# Substitutions in an antibody Fv against a bacterial OB-fold protein

The target is a bacterial OB-fold nucleic acid binding domain-containing protein: MFIQIDQLKRIRTKNGQNMAFITLNDGLNNLDGVVFPDAYKKFEIYLNKTDTLIVKGKFEYRNNKKQLIINQIESVASFESNKLA

The starting Fv, with each chain numbered sequentially: VH: EVQLQESGPSLVKPSQTLSLTCSVTGDSIARKYVSWIRKFPGNKLEYMGYIWSNGYTGYHPSLKSRISITRDTSKNQHYLQLSSVTTEDTATYYCANINLDYWGEGTLVTVSA VL: DIVLTQSPATLSVTPGDSVSLSCRASQSVGRNLHWYQQKSHESPRLLIKYASTLMSGIPSRFSGSGSGTDFTLSINSVETEDFGMYFCQQDRDEILTFGGGTKLEIK

Structure prediction before any mutation:
Amino acid sequence: MFIQIDQLKRIRTKNGQNMAFITLNDGLNNLDGVVFPDAYKKFEIYLNKTDTLIVKGKFEYRNNKKQLIINQIESVASFESNKLA
Amino acid sequence: EVQLQESGPSLVKPSQTLSLTCSVTGDSIARKYVSWIRKFPGNKLEYMGYIWSNGYTGYHPSLKSRISITRDTSKNQHYLQLSSVTTEDTATYYCANINLDYWGEGTLVTVSA
Amino acid sequence: DIVLTQSPATLSVTPGDSVSLSCRASQSVGRNLHWYQQKSHESPRLLIKYASTLMSGIPSRFSGSGSGTDFTLSINSVETEDFGMYFCQQDRDEILTFGGGTKLEIK
């Protein structure tokens, strides 16, 4: 899914690991997402930019609110370059 | 657009609880995330803590035993409570969104006997 | 906590001068360093996000540079409306921190 990050909050877990809460914008709607520590570690570099991103994940409901558990992130530029290579 | 406005008493006595309200307009409060920041005399800014849209909170370690950030989604309001205040808590208090690109006007709270 | 140290504390200039304000972090923040302006009786205003990205509506005489621990806000040809406080702020950590500020004042 192609998105831009609207809001981002970095979280430090009790174990000292980093994760993030984000609000995703797909051009029409906003959706909450979460990047747990393993995914944060792998994809942190994409969270520091305002570029359009490609995210993959699984939807989950918490407190009657839908959120996306994000497990893959890449930039549109990186994705297009890899396809052409 | 988002507009934020702080409200509450401008004078609080030592040992009491400072209570402030942040009223948010422009978007649904369920998707809004509020940070509280204060500016001390002498222009020092301190990030106090935040609440995320899912209700998760994080607090400055020095305030953790005295601070509470809550919300009422039906009223589009967020609340700051700081207990056991001293004169050291005299500051201008701001609410802002998480990215700190939208700030309220700020409200001066003086802690004095 | 990540400590941000701003220098100088006060910078006295004449309109038309060009200036540079420094912000140094106690540990790397990558590009997660942002600049705010606060004029008297106003709330802080975001000028620069992610070290170098100018916010919409901010005059092009403002620019930012740096990464890691050393960051600079530059103002080319200071105008009278630019006098006030300037703060850097990091968001690499859950608990945000601000620099002590630089006061830009008329000479």
């Amino acid at each position: 899914m192609f998105i831009q990050i609207d809001q981002l909050k970095r979280i430090r877990t009790k174990n000292g690991q980093n994760m993030a809460f984000i609000t995703l914008n797909d051009g029409l709607n906003n959706l909450d997402g979460v990047v747990f520590p393993d995914a944060y570690k792998k994809f942190e570099i994409y969270l520091n930019k305002t570029d359009t991103l490609i995210v993959k994940g699984k939807f989950e409901y918490r407190n009657n609110k839908k959120q996306l558990i994000i497990n893959q992130i890449e930039s549109v530029a990186s994705f297009e370059s890899n396809k052409l290579a | 657009e988002v507009q934020l406005q702080e409200s509450g008493p401008s004078l609080v006595k030592p040992s009491q609880t400072l209570s402030l309200t942040c009223s948010v307009t422009g978007d649904s409060i369920a998707r809004k995330y509020v940070s509280w920041i204060r500016k001390f005399p002498g222009n020092k800014l301190e990030y106090m803590g935040y609440i995320w849209s899912n209700g998760y909170t994080g607090y400055h370690p020095s305030l953790k035993s005295r601070i509470s950030i809550t919300r009422d989604t039906s009223k589009n309001q967020h609340y700051l409570q700081l207990s056991s205040v001293t004169t050291e808590d005299t500051a201008t208090y701001y609410c802002a969104n998480i990215n700190l690109d939208y700030w309220g006007e700020g409200t001066l709270v003086t802690v004095s006997a | 906590d990540i400590v941000l140290t701003q220098s100088p504390a006060t910078l006295s200039v004449t309109p038309g001068d060009s200036v540079s304000l420094s912000c140094r972090a106690s540990q790397s923040v990558g590009r997660n360093l942002h600049w705010y302006q606060q004029k008297s009786h106003e709330s802080p205003r975001l000028l620069i996000k992610y070290a170098s990205t100018l916010m919409s509506g901010i005059p092009s005489r403002f620019s930012g540079s740096g990464s890691g621990t050393d960051f600079t806000l530059s103002i080319n040809s200071v105008e009278t409306e630019d006098f006030g406080m300037y703060f850097c702020q990091q968001d690499r950590d859950e608990i945000l921190t601000f620099g002590g500020g630089t006061k830009l004042e008329i000479k």

All structures here are computer models, and the effects on binding are predicted from them rather than measured.

Step 1. Heavy W52F, in CDR-H2, is a predicted loss for binding against the starting design. The tryptophan rests against target Q7, K9, F21 and I22. The phenylalanine variant cannot be placed reliably on the target, so there are no new contacts to explain the loss. It is not kept.

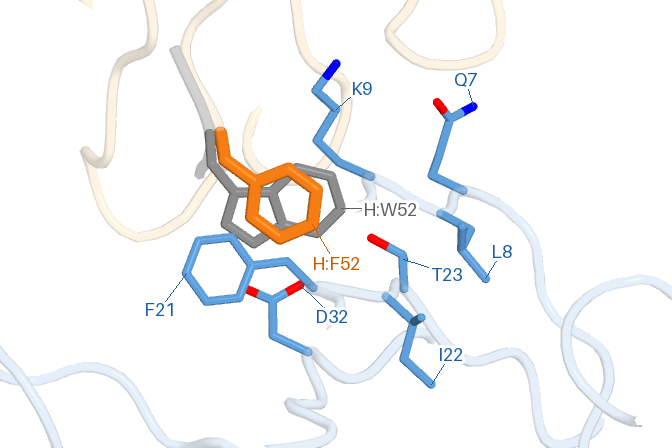
Heavy W52F near target Q7, K9, F21 and I22, with the old side chain gray, the new one orange and target residues blue. Throughout, dashed lines are the polar contacts of just the one model drawn; the text follows the consensus of the predictions, so the two can differ.

Step 2. The calculations indicate that heavy Y50G strongly disfavors complex formation. This CDR-H2 tyrosine lies against target K9 and I11, and glycine has no side chain to replace it. The variant's position is uncertain, but losing that covering surface is a plausible cause. The starting design stays.

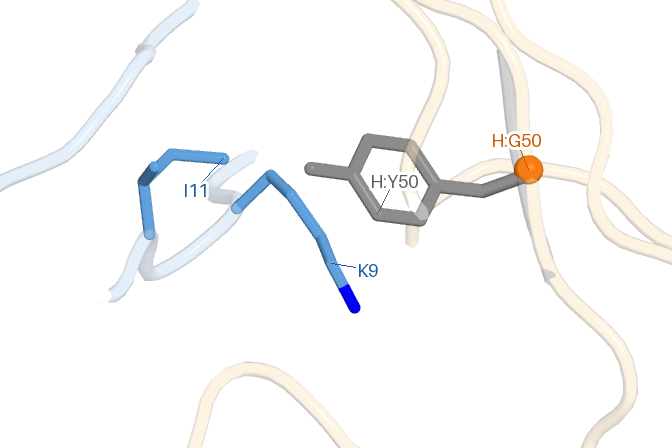
Heavy Y50G, laid onto the earlier design's pose, with target K9 and I11.

Step 3. After heavy Y33V/W52F and light N32D, predicted affinity increases. In CDR-H1, valine gives up the tyrosine's hydrogen bond to target T23 and only grazes Q7. Heavy F52 covers the tryptophan's patch plus T23. In CDR-L1, aspartate trades a hydrogen bond to target N48 for a salt bridge with R10. Since W52F alone fared worse, its effect may depend on its neighbors, or the other substitutions may outweigh it. All three are carried forward.

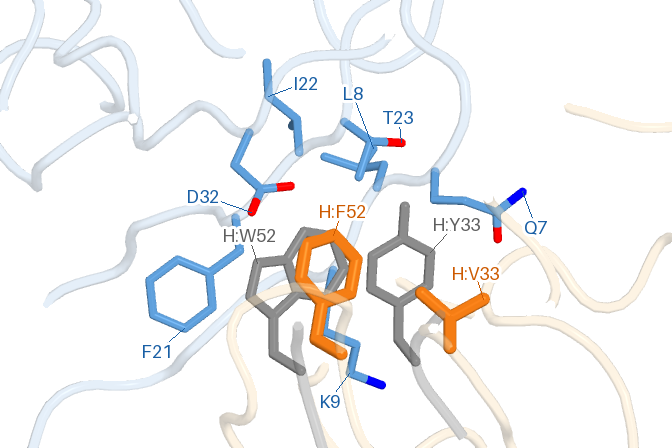
Heavy W52F and Y33V near target Q7, K9, F21, I22 and T23.

Step 4. The heavy I98L variant is modelled to bind much more weakly than the best design so far. Both residues at this CDR-H3 position touch target Q7 and K9 and make a backbone hydrogen bond to Q7, though heavy F52 loses touch with Q7. These contacts hardly explain so large a loss. Isoleucine, which branches closer to the backbone, may fit or brace the loop better, and it stays.

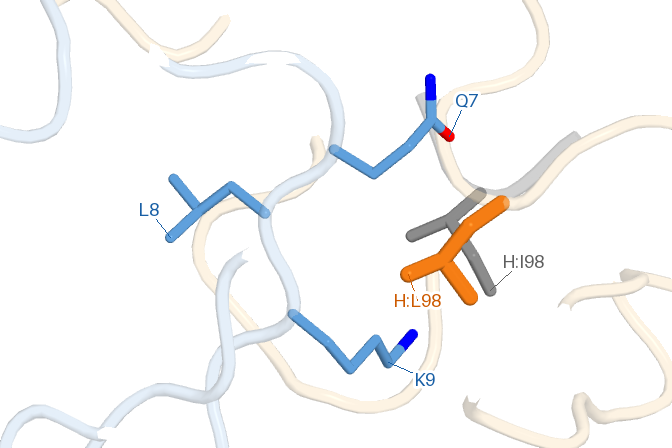
Heavy I98L beside target Q7, L8 and K9.

Step 5. With light L96D, the binder is expected to be tighter than the best design so far. The CDR-L3 leucine only brushes target K9, whereas aspartate forms a salt bridge with it. Giving the lysine a charged partner probably outweighs the losses elsewhere: light D91's salt bridge to target R10 and light K49's contact with target T50. The substitution is carried forward.

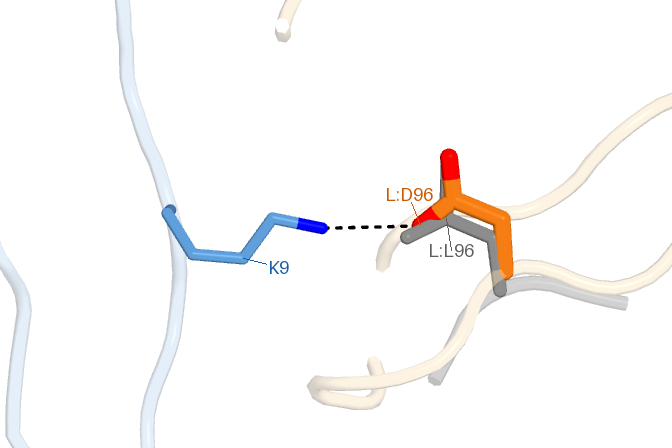
Light L96D beside target K9.

Step 6. Light Y50F, in CDR-L2, makes no real difference to predicted binding. Either ring sits against the target's loop residues N48 and T50, which suggests that the hydroxyl adds little. The tyrosine is retained.

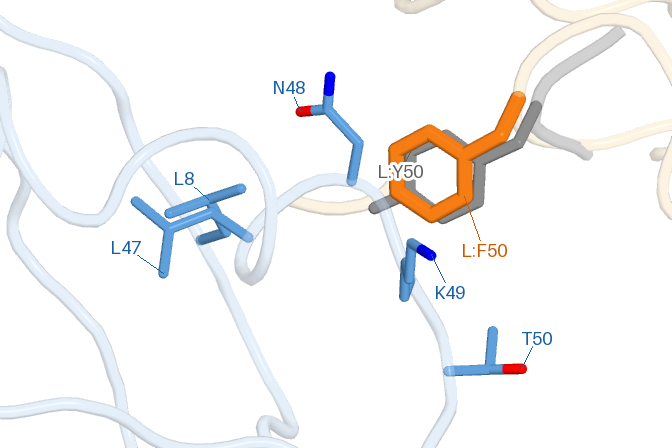
Light Y50F near target N48 and T50.

Step 7. The calculations indicate that heavy V33Q favors complex formation. Valine rests on target Q7, while the longer, polar glutamine touches Q7 and T23 only lightly. The gain may therefore be indirect: heavy D27 now hydrogen-bonds to target N30, heavy I29 meets L31, and heavy N99 settles against L8. In exchange, heavy F52 leaves target Q7 and heavy N99 loses a hydrogen bond to the D6 backbone. The glutamine is carried forward.

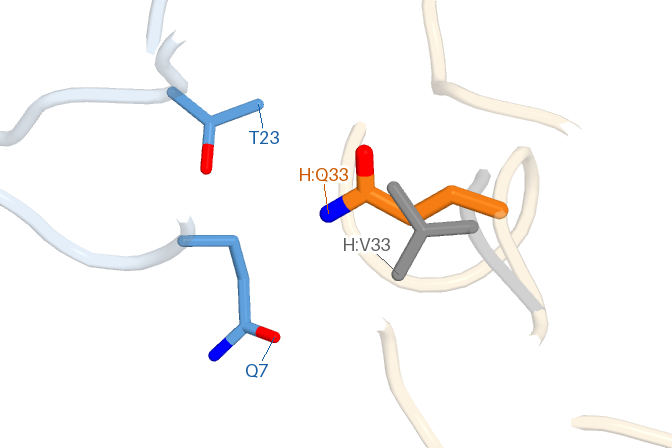
Heavy V33Q beside target Q7 and T23.

Step 8. Following heavy N99D and light R31K/D32G, predicted affinity falls below that of the best design so far. Heavy D99 keeps its hydrogen bonds to target Q7 and L8 and adds a salt bridge to target K49. However, neither new CDR-L1 residue holds a lasting contact. Light D91 takes over the bridge to target R10 from light D32, and light R92 loses its bridge to target E44. Disturbing this charged network may be the cost, but no substitution is isolated, and none is kept.

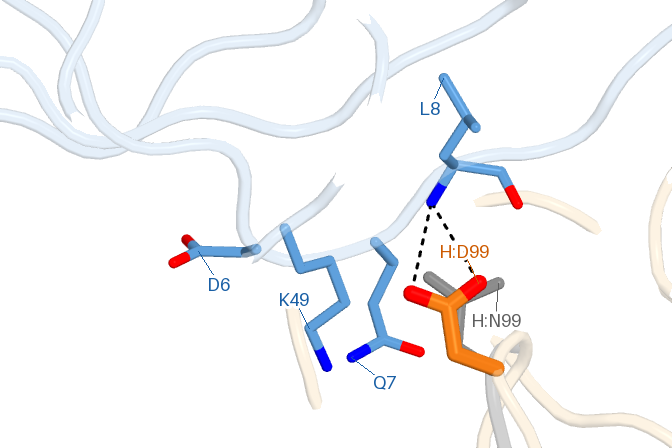
Heavy N99D near target Q7, L8 and K49.

Step 9. The heavy F52W/D101T and light R31N variant is modelled to bind more weakly than the best design so far. Tryptophan reaches target Q7 and L8 but leaves T23. Heavy T101 loses a faint contact with Q7, and light N31, like the arginine, only skims target N48. Heavy Q33 gains hydrogen bonds to target Q7 and T23, while heavy D27 and I29 let go of N30 and L31. The loss cannot be pinned on the tryptophan, and the set is dropped.

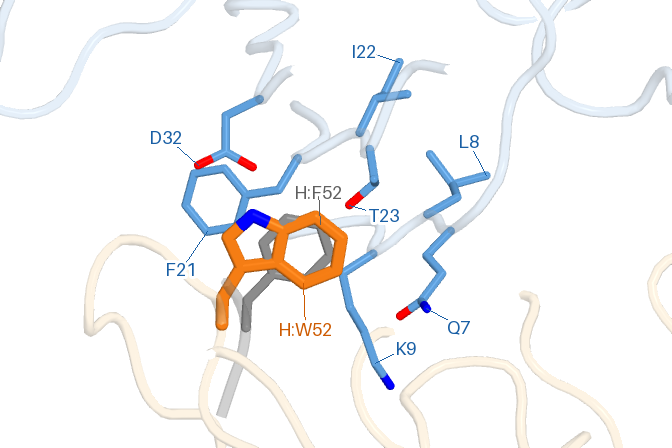
Heavy F52W near target Q7, L8, K9, F21, I22 and T23.

Step 10. With heavy N54D, the binder is expected to be far looser than the best design so far. This CDR-H2 asparagine leans on target F21. Aspartate makes only glancing contacts with target F21, D32, N63, K65 and Q67, and heavy I29 and F52 lose T23. A negative charge beside an aromatic ring and the target's own D32 is probably unfavorable, particularly as no salt bridge forms with K65. Asparagine stays.

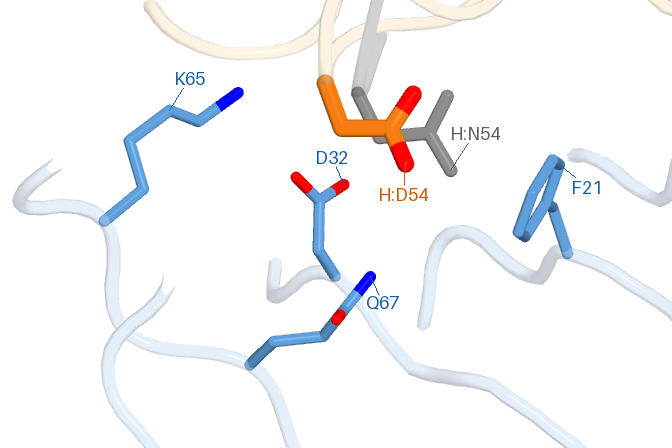
Heavy N54D near target F21, D32, K65 and Q67.

Step 11. Light D91I, in CDR-L3, is a predicted loss for binding. Both side chains only graze target R10, so direct contacts say little. An acid may still help through longer-range attraction to the arginine, which isoleucine cannot offer. Light Y50 also loses contact with target T50, and heavy N99 with L8. The aspartate is retained.

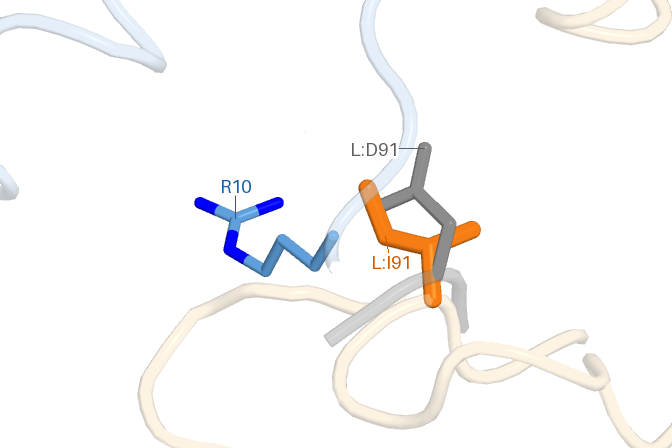
Light D91I beside target R10.

Step 12. The calculations indicate that heavy I98L, now alongside light D96 and heavy Q33, strongly disfavors complex formation. Leucine still touches target Q7 and K9, but this time the backbone hydrogen bond to Q7 goes, as do the CDR-H1 contacts with target N30 and L31. New hydrogen bonds from heavy N99 evidently do not compensate. The same result in two backgrounds suggests that side-chain shape matters here, and isoleucine stays.

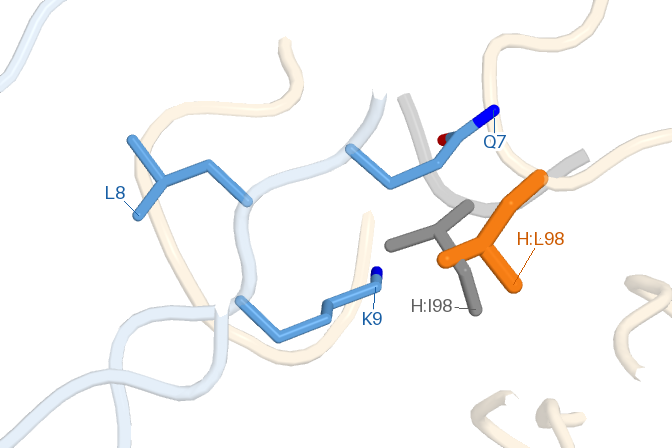
Heavy I98L with target Q7, L8 and K9.

Step 13. After heavy D27L/Y50F/D101E, predicted affinity decreases relative to the best design so far. Leucine cannot make the aspartate's hydrogen bond to target N30, and it loses contact. Heavy F50 lies on target K9 as the tyrosine does, while heavy E101 no longer reaches Q7. Heavy N99 also releases target L8. The missing polar contacts are plausible causes, though their shares are unknown. None of the three is kept.

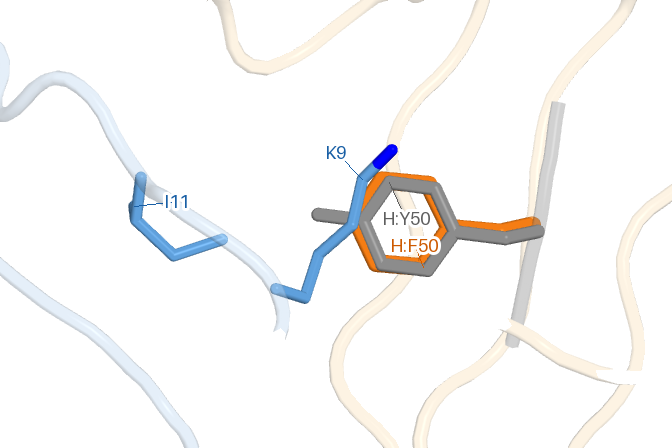
Heavy Y50F beside target K9 and I11.

Step 14. The heavy K32R/Y50W/N97Q variant is modelled to bind much more weakly than the best design so far. Heavy K32 sits near the like charge of target K65, whereas arginine brushes Q7. Tryptophan covers target I11 as well as K9, but heavy Q97 loses the asparagine's contact with Q7. The binder shifts on the target, taking heavy D27 and I29 off N30. Three larger side chains together may be too much for the original fit, and the set is dropped.

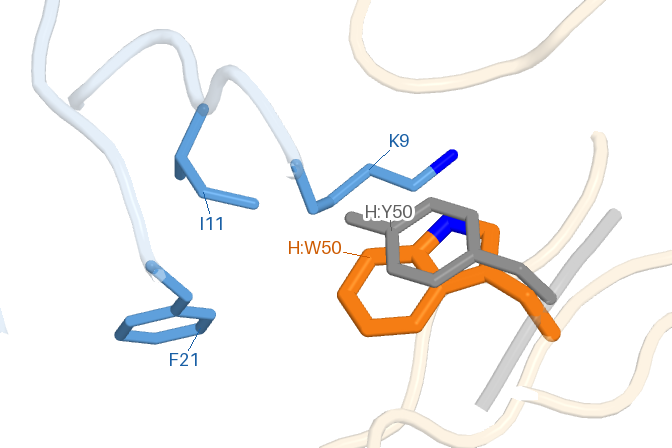
Heavy Y50W near target K9, I11 and F21.

Step 15. With heavy F52L/S53F/Y56F, all in CDR-H2, the binder is expected to be far looser than the best design so far. Leucine keeps target K9 and F21 but loses I22 and T23. Heavy F53 lies against target F21 and D32, replacing serine's hydrogen bond to that acid with a nonpolar ring. Heavy F56 keeps target F21 but loses I11. Any of these could contribute, and a new salt bridge from heavy K32 to target D32 is not enough to offset them. None is kept.

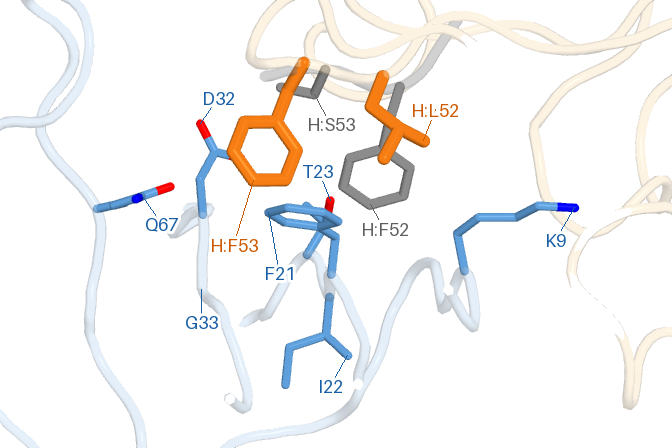
Heavy F52L and S53F near target K9, F21, I22, T23 and D32.

Step 16. Light Y50F, now with heavy Q33 present, leaves predicted binding about level with the best design so far. Phenylalanine keeps the contacts with target N48 and T50 and also touches target K49. Again the hydroxyl seems dispensable, but removing it brings no gain, so tyrosine stays.

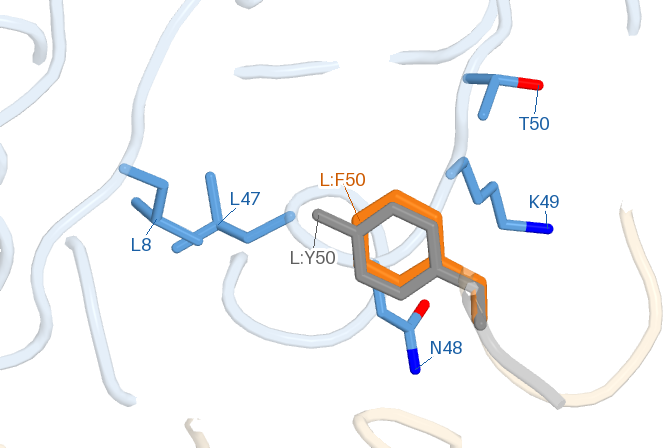
Light Y50F near target N48, K49 and T50.

The best design overall comes from step 7 and carries heavy Y33Q/W52F and light N32D/L96D. It is predicted to bind far better than the starting design, with a confidently modelled interface: VH: EVQLQESGPSLVKPSQTLSLTCSVTGDSIARKQVSWIRKFPGNKLEYMGYIFSNGYTGYHPSLKSRISITRDTSKNQHYLQLSSVTTEDTATYYCANINLDYWGEGTLVTVSA VL: DIVLTQSPATLSVTPGDSVSLSCRASQSVGRDLHWYQQKSHESPRLLIKYASTLMSGIPSRFSGSGSGTDFTLSINSVETEDFGMYFCQQDRDEIDTFGGGTKLEIK

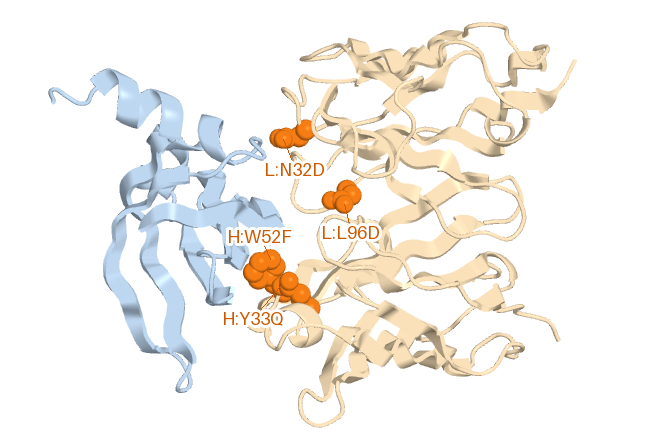
The final complex, with the target pale blue, the binder pale orange and the side chains that differ from the start as orange spheres.

The predictions favor a binder that grips the target's Q7 to I11 strand and supplies acids for its basic residues. Aspartate at light 96, paired with target K9, has the clearest support. Aspartate at light 91 is also preferred near target R10, and light D32 forms a salt bridge with R10, although it is never tested alone. In CDR-H3, the models favor isoleucine at heavy 98, flanked by asparagines, to hold target Q7, L8 and K9.

The target surface formed by K9, I11 and F21 to T23 appears to suit aromatic rings at heavy 50, 52 and 56, with the choice of ring at 52 depending on context. Beside them, the best model has a neutral asparagine at heavy 54 against target F21 and a serine at heavy 53 hydrogen-bonded to target D32. Glutamine is favored over valine at heavy 33, perhaps because it lets heavy D27 and I29 engage target N30 and L31. Light 50 accepts tyrosine or phenylalanine.

The predictions argue most strongly against glycine at heavy 50, aspartate at heavy 54 and leucine at heavy 98. They also disfavor the combinations that enlarge heavy 32, 50 and 97 or rework heavy 52, 53 and 56.